# Tuning a nanobody against a cryptophyte DnaJ-family protein

The target is a chaperone DnaJ C-terminal domain-containing protein from Cryptophyceae.

Target sequence, possibly one domain of the protein: MGGRSHGRFGHRRRQASPPEPVEQKFYCTLEELFRGCQKKFKILSSRIVTIDVKPGWKAGTKVSFNEQGQTIKFVLCEHPHKWFVRDGDDLRWKCKLTRQQAKKGVQLTIPMLDGTEVKWSTKGEQVYHGSCIAIASHGMPIKGGPARGNLIIEFALTD

Starting nanobody, numbered sequentially rather than by an antibody scheme: QVQLVESGGGLVQAGGSLTLSCVASGRTSDLYLMGWFRQAPGKEREFVAAISLVRSSTNYADSVKGRFTISRDDAKNTVYLQMNSLKPEETAVYYCAATNLFLSTIQADEVDYWGQGTQVTVSS

This is the structural model for those sequences.
Amino acid sequence: MGGRSHGRFGHRRRQASPPEPVEQKFYCTLEELFRGCQKKFKILSSRIVTIDVKPGWKAGTKVSFNEQGQTIKFVLCEHPHKWFVRDGDDLRWKCKLTRQQAKKGVQLTIPMLDGTEVKWSTKGEQVYHGSCIAIASHGMPIKGGPARGNLIIEFALTD
Amino acid sequence: QVQLVESGGGLVQAGGSLTLSCVASGRTSDLYLMGWFRQAPGKEREFVAAISLVRSSTNYADSVKGRFTISRDDAKNTVYLQMNSLKPEETAVYYCAATNLFLSTIQADEVDYWGQGTQVTVSS
């Protein structure tokens, strides 16, 4: 009695991997990241999506939308600021002085991203090339709370 | 790396008006304050007016308050000094000045860039 063998070496159809997410960059200023903002984008011919950018968001933050089975990721980038450099939750400013200005001292009136000004005298500080001071709670908002990072002033002697 | 070029100087009668312009070129992104100084013959260079390139806030020497107005046009990298009710003692070379320091007003030793100057002569 011969048994029927129905062994089939079926071709496994491997389902194609989902397409990789399409990544698109979007740019915010430090002012926009300070206060929060909305960014609107047109995707796939006509759909408009809105990104609610929250205070304290950083470069590399991703926001995803699903459209017709494809994931579209928007990746936050920061515009270079005219005089501040962001460093995590801190803002950095390079203050260029001559040795005479460092010795005499200067009264700085620093324009902050929220529209206020901070007055800071360098008198009584040890100012040398590469030295830094920190002004507490004058940096970027820290995501998730009311606190802020610091303003870091880095001194550079030009002579 | 920053050049300042003044214009608009000249001869004007007392009580008259004149507008000075200063155009900044080069690496102007480093500038935070621009202003005007003047130097009369035999005198030291003295502060006249300054304007913040961040906020447009202004400061004036007491001798010119109410008569002079400083303003800016960011699109042209230009700062203006409108001088009204001019007096003979305001005859001087007027210098554009700029700094990369965050200041409300400016002293001569805090100036990073000077223009070449423009002559203003106020006749009696």
């Amino acid at each position: 009695m011969g048994g029927r063998s129905h062994g089939r070496f079926g071709h496994r159809r491997r389902q194609a991997s989902p397409p990789e997410p399409v990544e698109q960059k979007f740019y915010c200023t430090l002012e926009e990241l300070f206060r929060g903002c909305q960014k609107k984008f047109k995707i796939l011919s006509s759909r408009i999506v809105t990104i609610d950018v929250k205070p304290g968001w950083k470069a590399g933050t991703k926001v995803s939308f699903n459209e017709q089975g494809q994931t579209i990721k928007f990746v936050l980038c920061e515009h270079p600021h005219k005089w501040f450099v962001r460093d995590g939750d801190d803002l950095r400013w390079k203050c260029k002085l001559t040795r005479q200005q460092a010795k005499k001292g200067v009264q700085l009136t620093i324009p902050m991203l929220d529209g206020t000004e901070v007055k800071w005298s360098t008198k009584g500080e040890q100012v040398y090339h590469g030295s830094c001071i920190a002004i507490a709670s004058h940096g970027m908002p820290i995501k998730g709370g009311p606190a802020r990072g610091n303003l870091i002033i880095e001194f550079a002697l030009t002579d | 790396q920053v050049q300042l070029v003044e214009s608009g100087g000249g001869l004007v009668q007392a009580g008259g008006s004149l507008t000075l312009s200063c155009v900044a070129s080069g690496r102007t992104s480093d500038l935070y304050l621009m202003g005007w100084f003047r130097q009369a013959p035999g005198k030291e260079r003295e502060f006249v007016a300054a304007i913040s390139l961040v906020r447009s806030s202004t400061n004036y020497a007491d001798s010119v308050k109410g008569r002079f107005t400083i303003s800016r046009d960011d699109a042209k990298n230009t700062v203006y000094l409108q001088m009204n009710s001019l007096k003979p003692e305001e005859t001087a070379v007027y210098y554009c000045a700029a700094t990369n320091l965050f200041l409300s007003t400016i002293q001569a030793d805090e100036v990073d860039y000077w223009g070449q100057g423009t002559q203003v002569t106020v006749s009696s």

All structures and outcomes here are computed predictions of the binding interface, not measurements.

## Round 1: Position 100

Changing the binder's asparagine 100 to histidine, in CDR3, improves the modelled interface greatly. Asn100 only grazes the target's Trp93 and Lys96, whereas His100 rests against Lys96 and hydrogen bonds to its backbone. The larger ring probably reaches a surface that the short amide cannot. Elsewhere, the binder's Tyr32 takes over from Val54 against the target's Pro111. This design becomes the baseline.

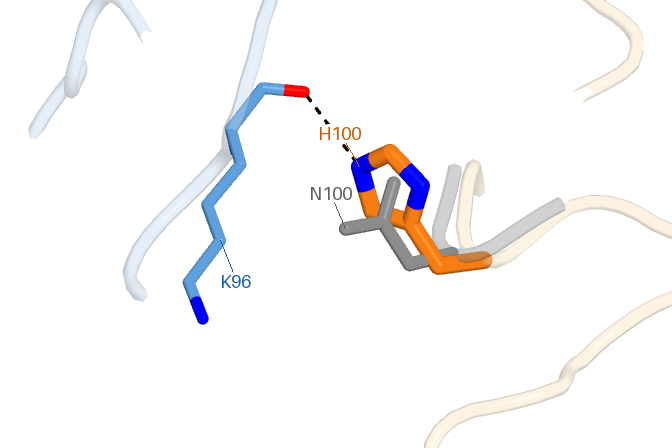
Asparagine 100 to histidine beside target Lys96, with the old side chain gray, the new one orange and the target's residues blue. Throughout, dashed lines are the polar contacts of just the one model drawn; only those that persist from model to model count as bonds in the text.

## Round 2: Position 103

With leucine 103 to isoleucine in CDR3, the modelled interface deteriorates. Leu103 lightly brushes the target's Gln107, Leu108 and Thr109; isoleucine does the same and also skims Val106. The contacts do not explain the loss, and leucine stays.

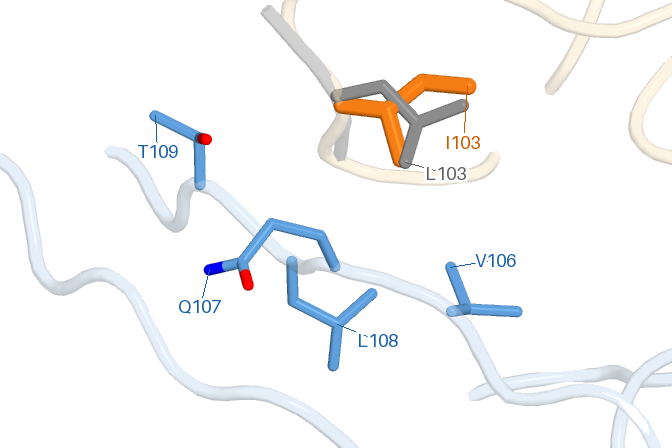
Leucine 103 to isoleucine, with target residues Val106 through Thr109.

## Round 3: Position 102

Phenylalanine 102 to histidine, also in CDR3, makes the modelled interface deteriorate sharply. Phe102 nestles among the target's Trp83, Trp93, Ile110 and Pro111, while its backbone hydrogen bonds to that of Thr109. The variant cannot be placed reliably on the target. A smaller, polar ring likely suits this hydrophobic patch poorly, so the baseline stands.

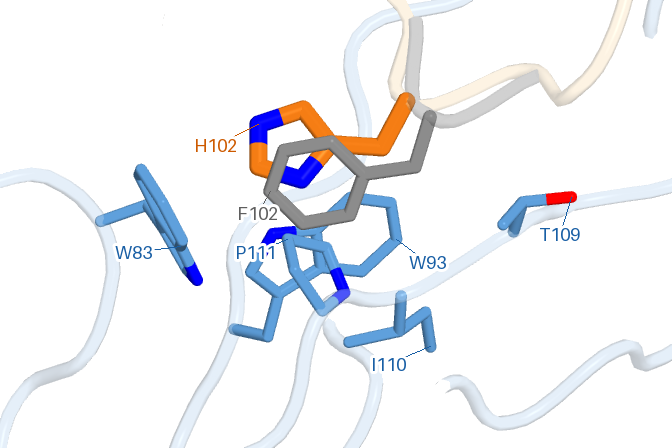
Phenylalanine 102 to histidine, with target Trp83, Trp93, Thr109, Ile110 and Pro111.

## Round 4: Positions 54 and 103

This round pairs valine 54 to serine in CDR2 with leucine 103 to phenylalanine, and the modelled interface deteriorates badly. Val54 lies against the target's Trp83, and Leu103 skims Gln107 through Thr109, but the variant has no dependable placement. Serine may give up a hydrophobic contact, or phenylalanine may fit awkwardly. Their effects cannot be separated, and neither is kept.

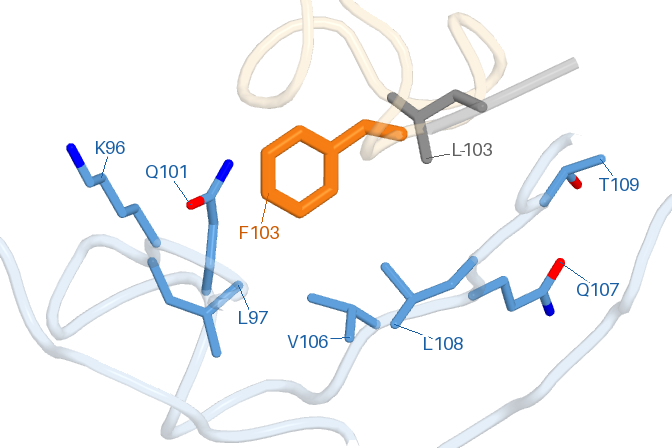
Leucine 103 to phenylalanine, with target residues including Leu97, Val106 and Leu108.

## Round 5: Positions 32 and 102

Tyrosine 32 to glycine in CDR1, together with phenylalanine 102 to methionine, brings a large deterioration in the modelled interface. Glycine gives up tyrosine's contacts with the target's Trp83 and Pro111, while methionine keeps all of phenylalanine's partners.

The binder's Asp30 gains a salt bridge to target Lys96, and Val54 returns to Pro111. However, CDR3 loses the hydrogen bonds from His100 to target Lys96 and from Ser104 to target Thr109, along with Leu101's contact with target Leu97. Either substitution could be responsible, and both are dropped.

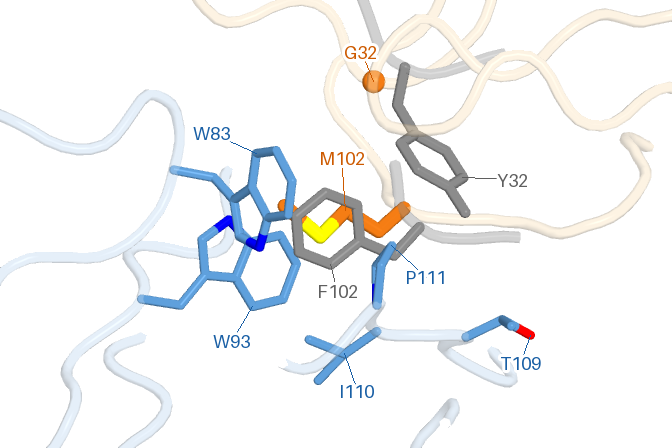
Tyrosine 32 to glycine and phenylalanine 102 to methionine, with target residues including Trp83, Trp93 and Pro111.

## Round 6: Positions 101 and 102

When leucine 101 to isoleucine joins phenylalanine 102 to glutamine in CDR3, the modelled interface deteriorates steeply. In the baseline, Leu101 meets the target's Leu97 and Phe102 sits against its tryptophans; the variant's position is too uncertain to read contacts. A polar amide seems ill suited to that patch, though isoleucine may contribute too. The baseline is unchanged.

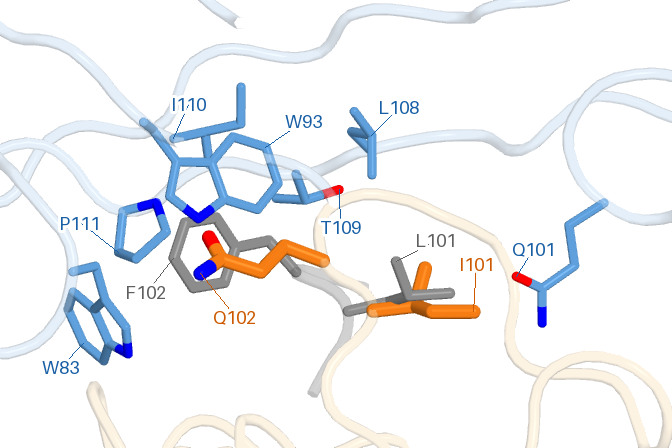
Leucine 101 to isoleucine and phenylalanine 102 to glutamine, overlaid on the earlier design's pose with target residues including Trp83, Trp93 and Ile110.

## Round 7: Position 101

Leucine 101 to arginine causes the modelled interface to deteriorate severely. No trustworthy arrangement of the complex emerges. Leucine offers the target's Leu97 a compact hydrophobic partner, which a long, charged side chain probably cannot replace. Leu101 remains.

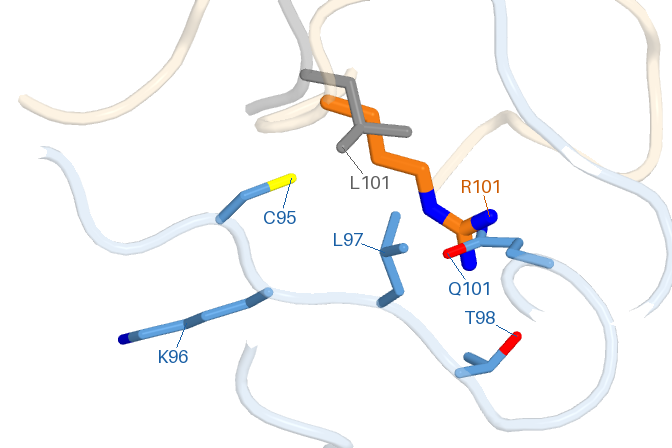
Leucine 101 to arginine, overlaid on the earlier design's pose with target Cys95 through Thr98 and Gln101.

## Round 8: Positions 29 and 52

Serine 29 to aspartate in CDR1 comes with serine 52 to threonine in CDR2, and the modelled interface improves. Ser29's backbone hydrogen bond to the target's Lys82 gives way to a glancing contact. Position 52 has no lasting contact with the target before or after.

The gains appear elsewhere: the binder's Asp30 forms a backbone hydrogen bond to target Trp83, and Phe102 reaches target Phe84. Meanwhile, His100 loses its hold on target Lys96, and Arg55 leaves target Pro111. The benefit may come from the loops resettling, but neither substitution can be credited alone. Both enter the baseline.

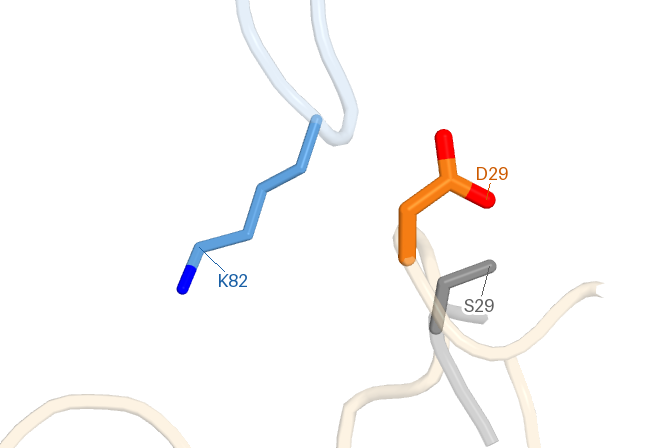
Serine 29 to aspartate beside target Lys82.

## Round 9: Positions 55 and 100

Combining arginine 55 to serine in CDR2 with histidine 100 to valine makes the modelled interface deteriorate heavily. In this baseline, Arg55 lies against the target's Gly115, and His100 just reaches Trp93. The variant yields no credible docking arrangement. Both new side chains are shorter and may fall short of the target, but which matters more is unknown. Neither is retained.

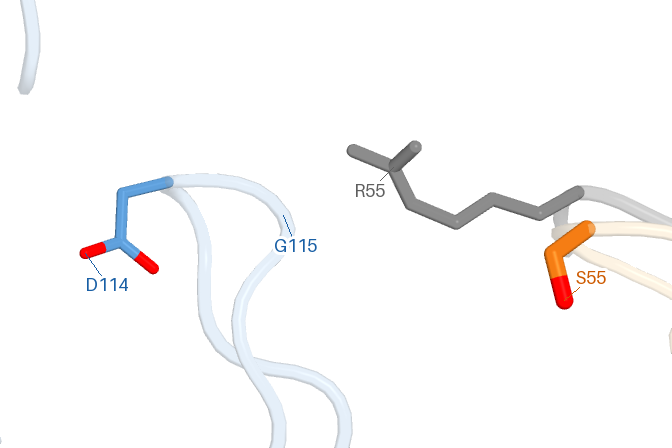
Arginine 55 to serine, with target Asp114 and Gly115.

## Round 10: Position 34

Methionine 34 to serine in CDR1 leaves the modelled interface essentially unchanged. Neither residue makes a persistent contact with the target, which probably explains the indifference. The baseline keeps methionine.

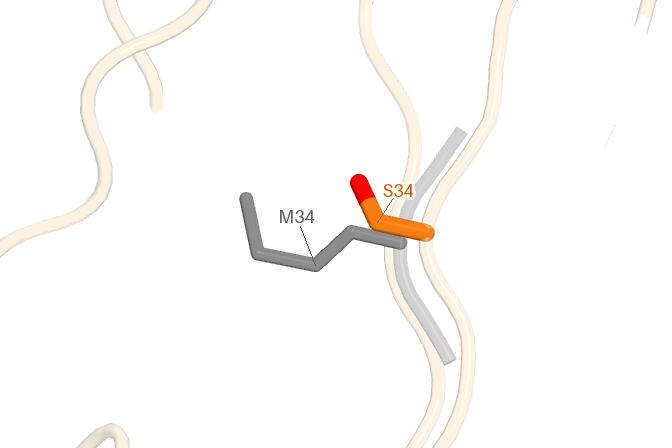
Methionine 34 to serine, with no target residue close enough to be drawn.

## Round 11: Position 103

After leucine 103 to glycine, the modelled interface deteriorates drastically. Leucine's light contacts with the target's Val106, Gln107 and Thr109 shrink to a touch on Thr109. That seems a small loss for so large an effect. Leucine may help shape CDR3, a role that flexible glycine would fill poorly and that even isoleucine did not match. Leucine is retained.

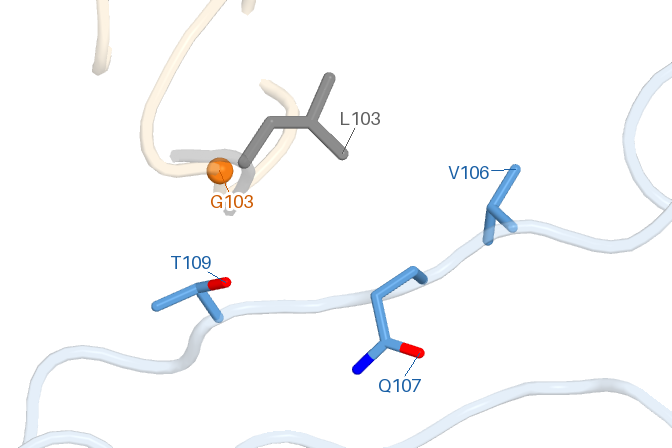
Leucine 103 to glycine, with target Val106, Gln107 and Thr109.

## Round 12: Position 30

Substituting aspartate 30 to methionine in CDR1 leads the modelled interface to deteriorate. Asp30's backbone hydrogen bond to the target's Trp83 disappears, and methionine merely brushes Lys82 and Trp83. The binder's His100 regains its contact and hydrogen bond with target Lys96, but this does not compensate. A small acidic residue may position the loop better on this lysine-bearing surface, and Asp30 stays.

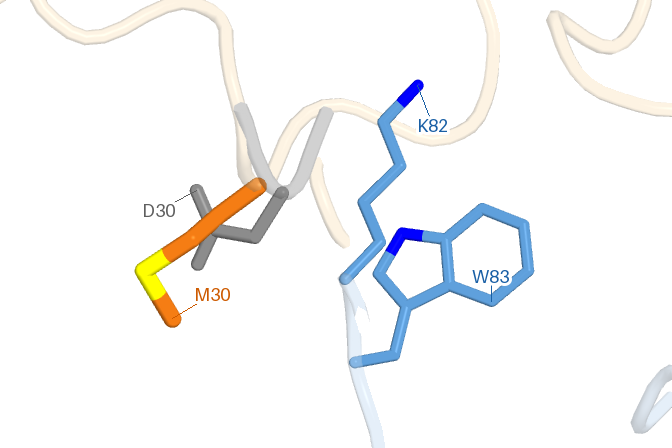
Aspartate 30 to methionine, with target Lys82 and Trp83.

## Round 13: Position 32

With tyrosine 32 to alanine, the modelled interface improves. Tyrosine leans on the target's Trp83 and Pro111, while alanine scarcely reaches Trp83. Yet the binder's Val54 and Arg55 now both meet Pro111, and Asp30 trades its backbone hydrogen bond to Trp83 for a salt bridge with target Lys96.

Removing the bulky ring plausibly lets neighbouring residues settle closer. Glycine in round 5 arrived with a second substitution, so it was not a clean test of a small residue here. Ala32 joins the baseline.

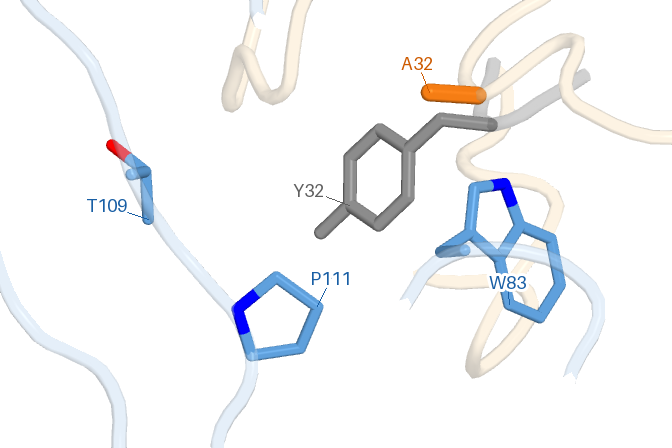
Tyrosine 32 to alanine, with target Trp83, Thr109 and Pro111.

## Round 14: Position 32

Going from alanine 32 to methionine, the modelled interface deteriorates. Methionine makes fuller contact with the target's Trp83, but the binder's Leu31 loses its backbone hydrogen bond to that residue. The salt bridges from binder Asp30 to target Lys96 and from framework Asp74 to target Lys82 also vanish. Added bulk appears to cost more than it gains, so alanine stays.

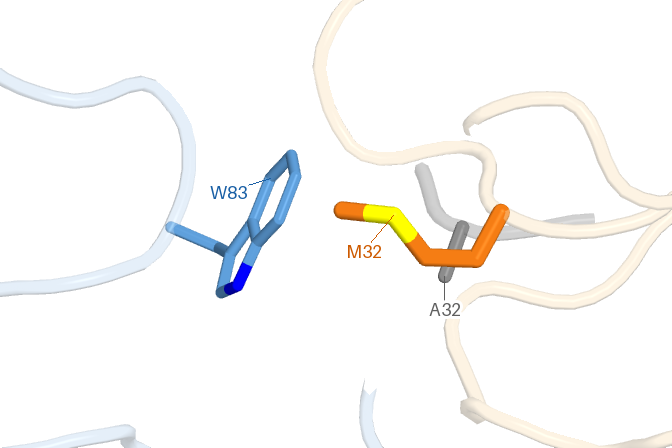
Alanine 32 to methionine beside target Trp83.

## Round 15: Position 32

Alanine 32 to isoleucine produces a major deterioration of the modelled interface. Isoleucine also presses against the target's Trp83, and again the binder's Leu31 hydrogen bond and Asp74 salt bridge are lost. Phe102 additionally parts from target Phe84. Branching close to the backbone may make this bulk harder to accommodate than flexible methionine. The baseline holds.

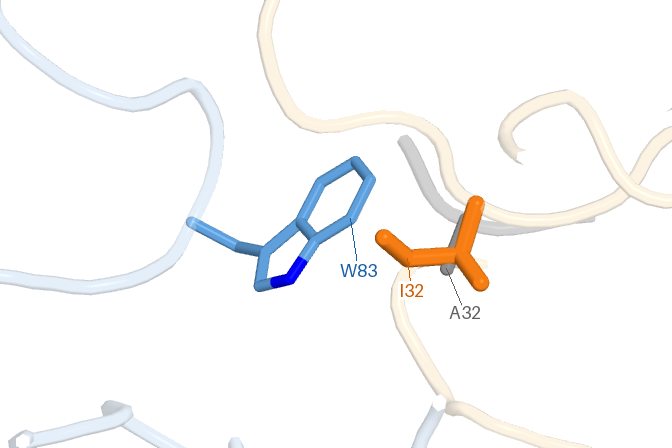
Alanine 32 to isoleucine beside target Trp83.

## Round 16: Position 101

On changing leucine 101 to valine, the modelled interface deteriorates greatly. Valine still meets the target's Leu97, but more distant links break: binder Leu31 to target Trp83, Arg55 to the backbone of target Thr116, and Asp74 to target Lys82. The shorter side chain may shift how the whole nanobody sits. Hydrophobicity alone seems insufficient here, and Leu101 is kept.

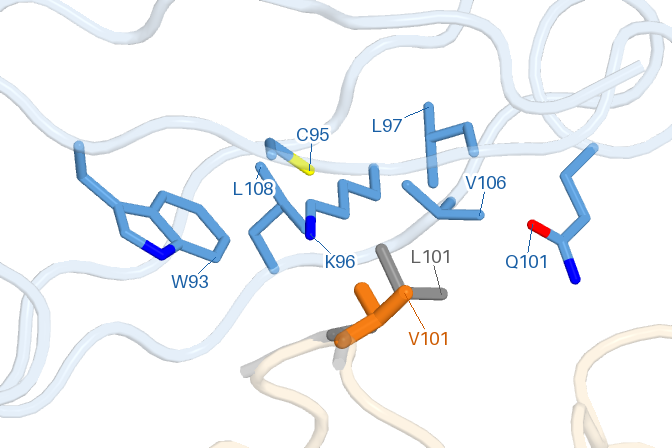
Leucine 101 to valine, with target residues including Trp93, Leu97 and Leu108.

## Round 17: Position 103

Leucine 103 to glutamate makes the modelled interface deteriorate sharply. The nanobody adopts a different pose, with Glu103 faintly touching the target's Lys143 instead of Val106, Gln107 and Thr109. A charged residue probably cannot support the original arrangement as leucine does, and the substitution is discarded.

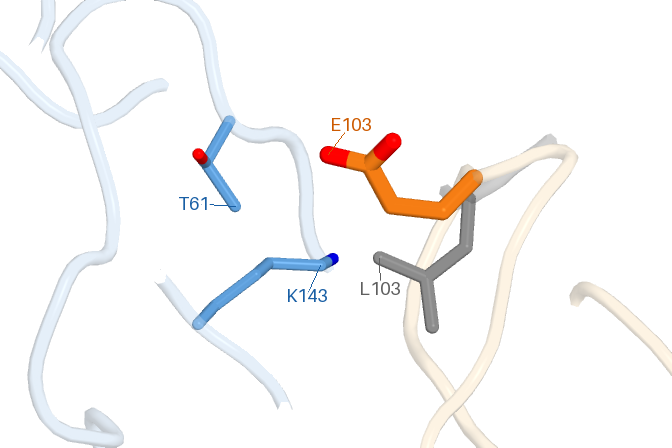
Leucine 103 to glutamate, with the old binder overlaid on the new pose near target Thr61 and Lys143.

## What this target wants from a binder

The best design is the baseline from round 13, carrying serine 29 to aspartate, tyrosine 32 to alanine, serine 52 to threonine and asparagine 100 to histidine. Its modelled interface is much improved over the start and is predicted with confidence.

Final sequence: QVQLVESGGGLVQAGGSLTLSCVASGRTDDLALMGWFRQAPGKEREFVAAITLVRSSTNYADSVKGRFTISRDDAKNTVYLQMNSLKPEETAVYYCAATHLFLSTIQADEVDYWGQGTQVTVSS

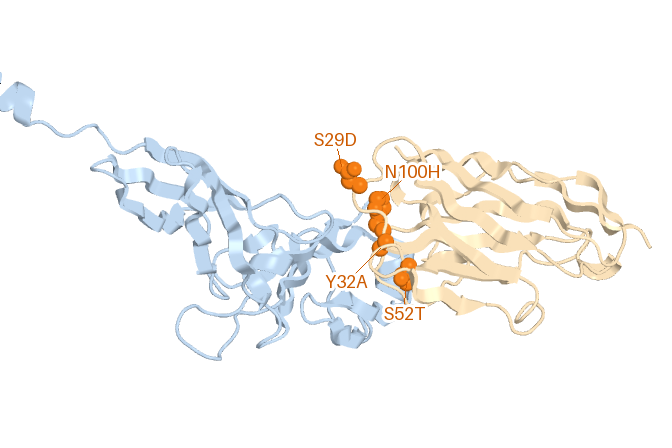
The whole final complex, with the target pale blue, the binder pale orange and side chains that differ from the start as orange spheres.

The predictions favor a hydrophobic CDR3 centre. Phe102 lies among the target's Trp83, Phe84, Trp93, Ile110 and Pro111 and pairs its backbone with Thr109. Leu101 meets target Leu97, His100 rests on target Lys96, and Leu103 outperforms every replacement tried despite its light contacts.

In CDR2, the favored design has hydrophobic Val54 against target Trp83 and Pro111, with long Arg55 hydrogen bonding to the backbone of target Met112, Gly115 and Thr116. Neither position was changed alone. Around the edge, the binder's acidic Asp30, Asp74 and Asp109 pair with target Lys96, Lys82 and Lys104, respectively.

At position 32, the predictions favor small alanine, which seems to leave room for Leu31's backbone hydrogen bond to target Trp83. They argue against bulk there, methionine at 30, polar replacements at 102, and shortening or charging the leucines at 101 and 103.